Student: The target is the CBM21 domain of human protein phosphatase 1 regulatory subunit 3B: RNRLQADHVCLENCVLKDKAIAGTVKVQNLAFEKTVKIRMTFDTWKSYTDFPCQYVKDTYAGSDRDTFSFDISLPEKIQSYERMEFAVYYECNGQTYWDSNRGKNYRII

The starting binder is a nanobody: QWQLVESGGGLVQAGGSLRLSCTASGFTFSDYAMGWYRQTAGNEREWVAWIKDNGNTIYADSVKGRFTISRDNAKNTVYLQMNSLKPEDTAVYYCAAAKSPTRRSRDDYYWGQGTPVTVSS

Co-folded model of the target and the binder:
């Protein structure tokens, strides 16, 4: 929560489903136009894919925050020595912000 | 079928004020965020202010404290009150409508035709 004010973006919650990972991201409302993505690796950062998050309409008036959601299909198999991890990317008003779990990223078991 | 029509632009001396209006038709106005952009020759359009359908406002740093955006859903109209105008505010001002803050293409916005504003020194 305090990370949102410091980093301007944070992963709010995340649920591992059978073949997917889904969750929500909170961002500070720094400008109207926003780009929110999950940058995810399936091979221990030898490569990555960016998955766009979708805006969740805010019914609460007066909020200085916006919510985005994601639901990303996971591959059925990866090499046993590889790790799946992700970080959250937020671009707004010409600036780029990250939630990378303080540099450790978010690991998918 | 949708339409956005701006008015209120003109010539004004530095330090003066103008009020821009944009009247909408052809869509459910109360469901849209409304915004103002401005553009000078040879440059990209830059955002000035937005007002969400819930009334929340956001301003570019260059206009905070000087410009006020407001909306009247009964009249399908968004306003931009521009005070303490500077020569740097000289531009064509465009009204925009968007249903989502999604970062995609500005081609997804509804745009007005623009109203020119000139601020003389």

Which site are we looking at?

Tutor: A patch of target loops and adjoining strands, with both aromatic and charged side chains. Numbering runs sequentially along each chain, without an antibody scheme. Every structure and effect here comes from a model's prediction of the interface, not from measurement.

Student: Round one is R103W, in the binder's CDR3. What does Arg103 touch, and what happens?

Tutor: The starting design has no reliable placement on the target, so its contacts are unknown. Predicted binding stays about the same, and the bulky tryptophan leaves the placement unsettled.

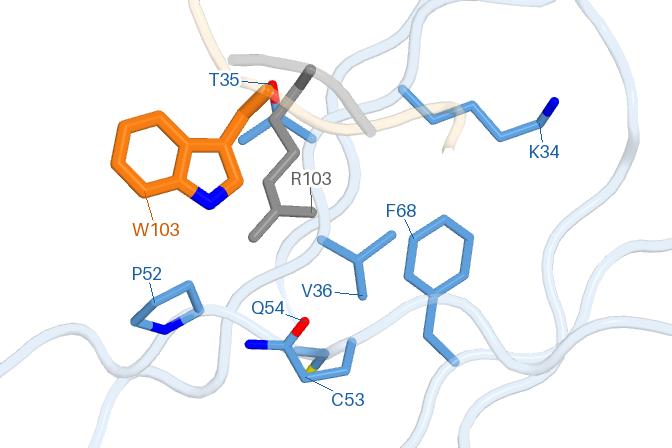
R103W, with the old side chain gray, the new one orange, and target residues including Lys34, Thr35 and Phe68 blue. These views use one predicted model apiece and draw its polar contacts as dashes; the discussion ignores those that don't recur across predictions.

Student: What about N54E, in CDR2?

Tutor: It is predicted to bind much as before. Adding a negative charge brings no dependable pose.

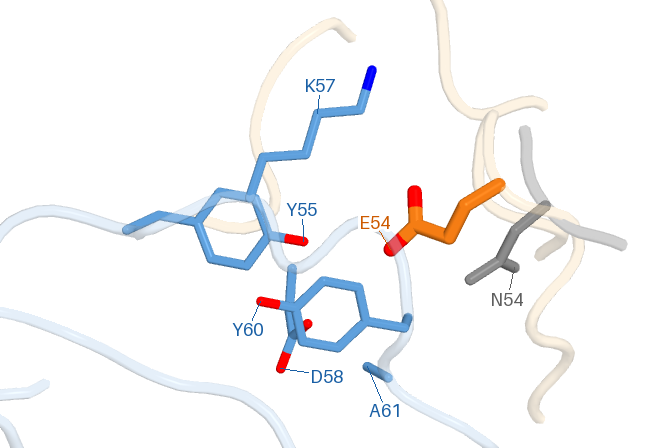
N54E with target Tyr55, Lys57 and Asp58.

Student: And R103E, reversing that position's charge?

Tutor: Predicted binding hardly changes, and the contacts remain uncertain.

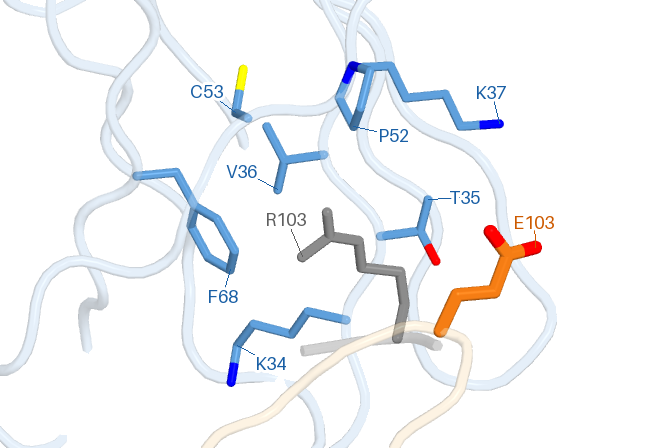
R103E with target Lys34, Thr35 and Lys37.

Student: How does the shorter acid fare, N54D?

Tutor: It makes no appreciable difference to the prediction. Neither acid settles the nanobody in place.

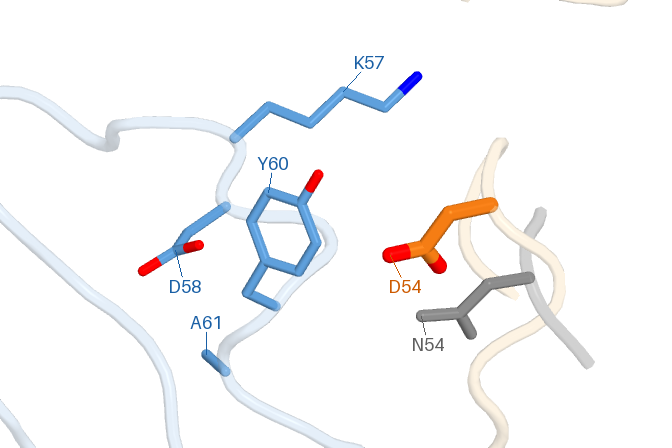
N54D with target Lys57, Asp58 and Tyr60.

Student: W50F shrinks an aromatic side chain in CDR2. What follows?

Tutor: It is predicted to weaken binding, so Trp50 stays. With neither pose trustworthy, contacts cannot explain why.

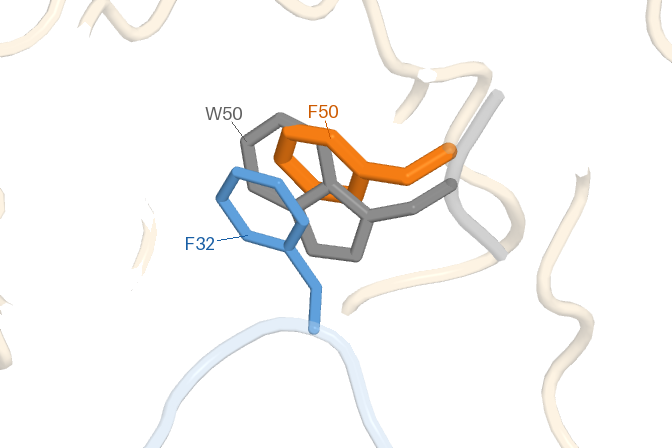
W50F with target Phe32.

Student: And A33I, adding bulk in CDR1?

Tutor: Predicted binding is about level, still without a clear pose. The starting sequence remains the working design.

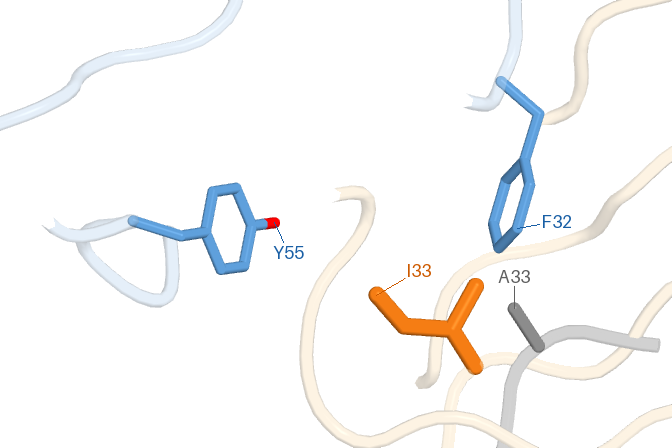
A33I with target Phe32 and Tyr55.

Student: K52R exchanges one positive residue for another in CDR2. What does that do?

Tutor: Lys52 has no assignable contacts. The replacement is predicted to bind far better and becomes the working design. A defined pose emerges, with Arg52 lying against target Phe32 and forming a salt bridge with target Asp66, despite the target's positive Lys34 nearby. Arginine's broad, flat guanidinium group probably serves the ring and the acid together better than lysine's amine can.

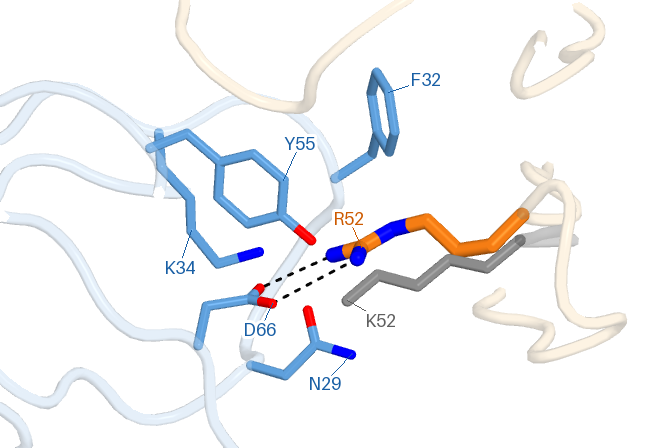
K52R with target Phe32, Lys34 and Asp66.

Student: Next is A33M+W50L+T102W. Where do those residues sit?

Tutor: Binder Ala33 and Trp50 both rest against target Phe32, while Thr102 in CDR3 grazes target Lys34, Tyr55 and Phe68. The combination is predicted to bind far worse and is dropped. The pose becomes unreliable, perhaps through crowding or a disturbed fit around Phe32, but no single replacement can be blamed.

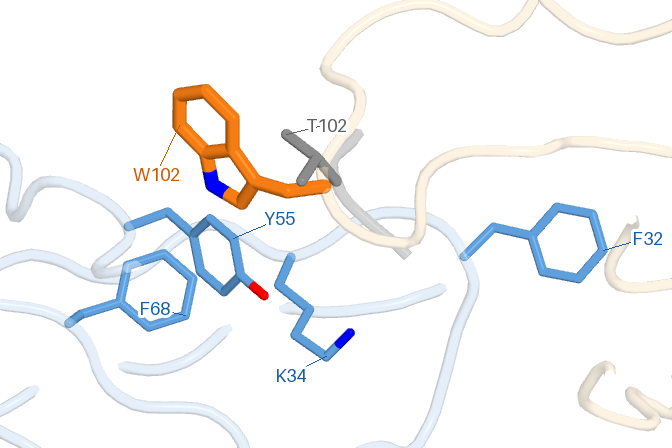
T102W, with the old binder laid onto the new pose, beside target Phe32, Lys34, Tyr55 and Phe68.

Student: What about R52K+N54D+N56S, all in CDR2?

Tutor: Arg52 engages target Phe32 and Asp66, Asn54 has no consistent partner, and Asn56 hydrogen-bonds to the backbone of target Ser63. These replacements are predicted to weaken binding greatly and are not kept. No clear placement survives. Losing arginine is the likeliest cause, given K52R alone, though the others may contribute.

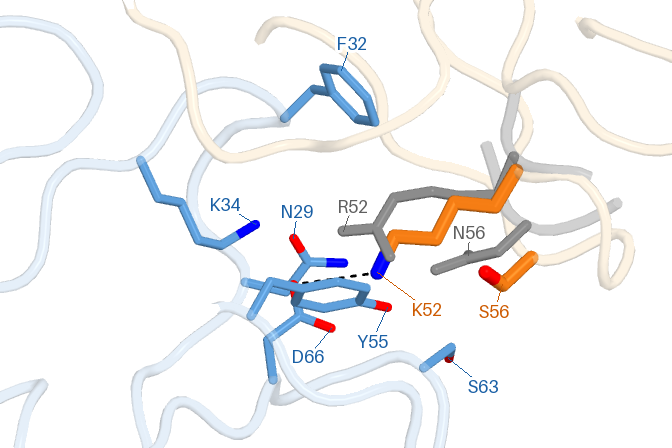
R52K and N56S with target Phe32, Ser63 and Asp66.

Student: And S100D, in CDR3?

Tutor: Ser100 only brushes target Phe32 and Tyr55. With aspartate the nanobody is predicted to bind better, so it joins the working design. Asp100 packs against Tyr55. No salt bridge appears for it, so the gain may come from fuller contact by a larger side chain.

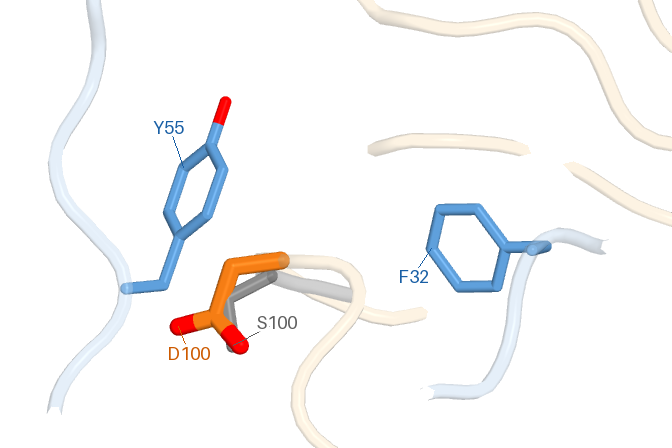
S100D with target Phe32 and Tyr55.

Student: How does the round with N56S+I58L+D100H go?

Tutor: Asn56 now rests on target Ser63, Ile58 in CDR2 on target Asn29, Leu30 and Ala31, and Asp100 on target Tyr55. The variant is predicted to bind worse and is set aside. Ser56 just grazes target Gly62, Leu58 trades Leu30 for Phe32, and His100 still meets Tyr55. Binder Arg52 and Asn54 gain hydrogen bonds, but binder Arg103 and Arg106 lose their salt bridges to target Glu33, which may outweigh those gains.

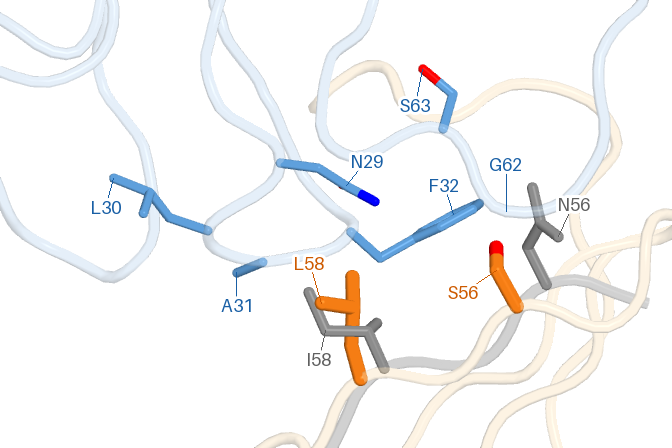
I58L and N56S with target Asn29, Leu30, Ala31 and Ser63.

Student: What happens with N56T+R103Y+Y109H?

Tutor: Asn56 lies against target Ser63. Arg103 packs against target Glu33, forms a salt bridge with it, and bonds backbone to backbone with target Lys34. Tyr109 in CDR3 touches Glu33 and hydrogen-bonds to it. Together the replacements are predicted to strengthen binding, and all are carried forward.

Thr56 has only slight contact with Ser63, while His109 preserves tyrosine's interactions. Tyr103 keeps the Glu33 packing and Lys34 bond, and its backbone also bonds to target Thr35. Elsewhere, binder Arg52 gains a hydrogen bond to target Asn29, and binder Thr102 to the backbone of target Tyr55. Better seating of CDR3 may compensate for losing the Glu33 salt bridges from binder positions 103 and 106, but the credit cannot be divided among the replacements.

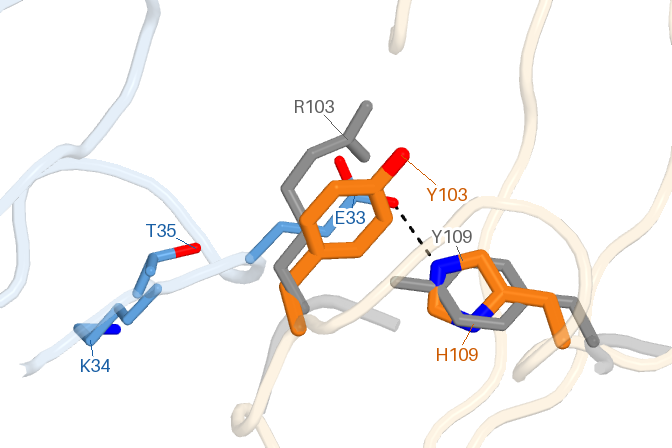
R103Y and Y109H with target Glu33, Lys34 and Thr35.

Student: And R52K+D100G+Y103R?

Tutor: Arg52 engages target Asn29, Phe32 and Asp66, Asp100 meets target Tyr55, and Tyr103 runs along target Glu33 to Thr35. This set is predicted to bind far worse, so the working design stands. Lys52 retains only the Asp66 salt bridge, Gly100 merely skims Phe32, and Arg103 recovers its Glu33 salt bridge but lacks the Thr35 bond. Binder Thr102 also loses its bond to Tyr55. Charge pairing and new CDR2 bonds to the target backbone apparently cannot make up for these losses.

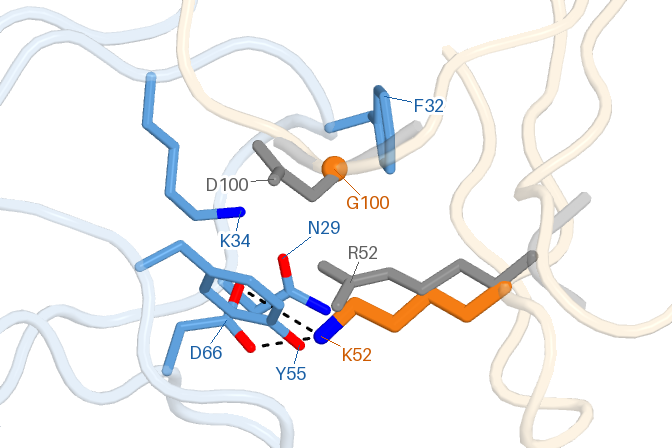
R52K and D100G with target Asn29, Phe32, Tyr55 and Asp66.

Student: What does H109Q do alone?

Tutor: His109 packs against target Glu33 and hydrogen-bonds to it. Glutamine is predicted to weaken binding sharply, so histidine stays. Gln109 scarcely reaches Glu33, and binder Thr102 and Tyr103 lose their bonds to target Tyr55 and Thr35, although binder Asn54 gains contacts. Both tyrosine and histidine engage Glu33, suggesting that a rigid ring bearing a hydrogen-bond donor helps position CDR3.

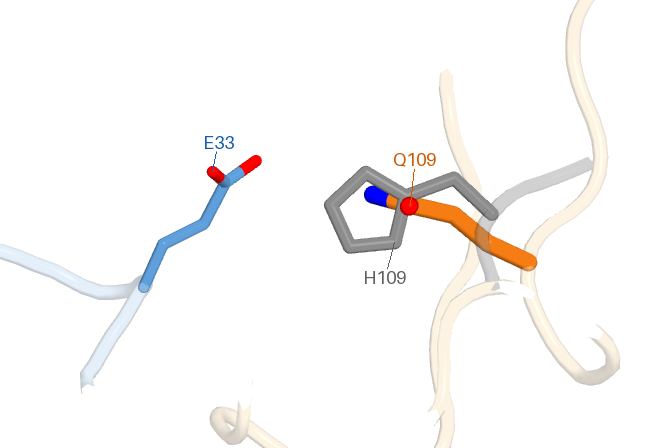
H109Q with target Glu33.

Student: And D53E, in CDR2?

Tutor: Asp53 forms a salt bridge with target Lys57. The longer acid is predicted to bind worse, though with some doubt, and is not adopted. Glu53 keeps the bridge and adds packing, and other contacts appear, but binder Arg52 loses its bond to target Asn29. The extra length may nudge that neighbouring arginine.

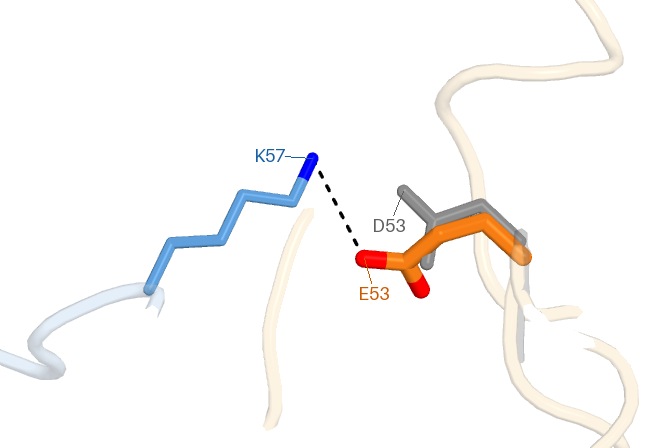
D53E with target Lys57.

Student: Which design comes out best overall?

Tutor: The one carrying K52R+N56T+S100D+R103Y+Y109H. It is predicted to bind far better than the start, with moderate confidence in the interface.

Its sequence is: QWQLVESGGGLVQAGGSLRLSCTASGFTFSDYAMGWYRQTAGNEREWVAWIRDNGTTIYADSVKGRFTISRDNAKNTVYLQMNSLKPEDTAVYYCAAAKDPTYRSRDDHYWGQGTPVTVSS

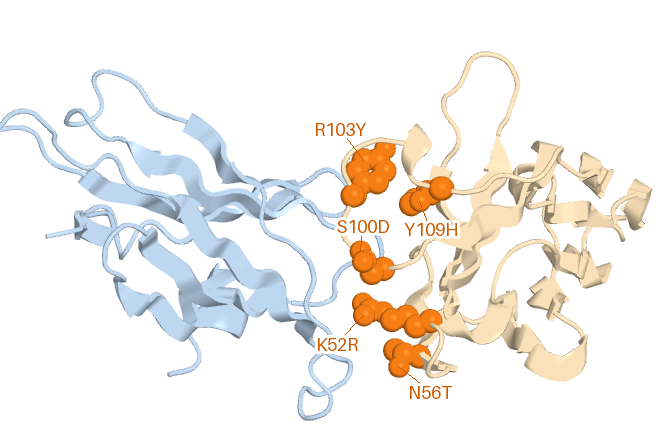
The final complex, with the target pale blue, the binder pale orange, and side chains that differ from the start as orange spheres.

Student: So what does this target want from a binder?

Tutor: The predictions favor surrounding target Phe32 with the binder's small Ala33 and Ala98, together with Trp50, Pro101 and especially Arg52, which also reaches target Asp66 and Asn29. Binder Ile58 and framework Trp47 cover target Ala31, and framework Tyr37 hydrogen-bonds to target Glu33, though the framework positions are untested.

They also favor aspartate at binder position 100 against target Tyr55, probably a short acid at 53 facing target Lys57, a hydrogen-bonding ring at 109 beside Glu33, and a CDR3 backbone that bonds to target Lys34 and Thr35, as it does with Tyr103. They argue against lysine at 52, glutamine at 109, a smaller side chain at 50, and pursuing salt bridges at the expense of packing and backbone hydrogen bonds.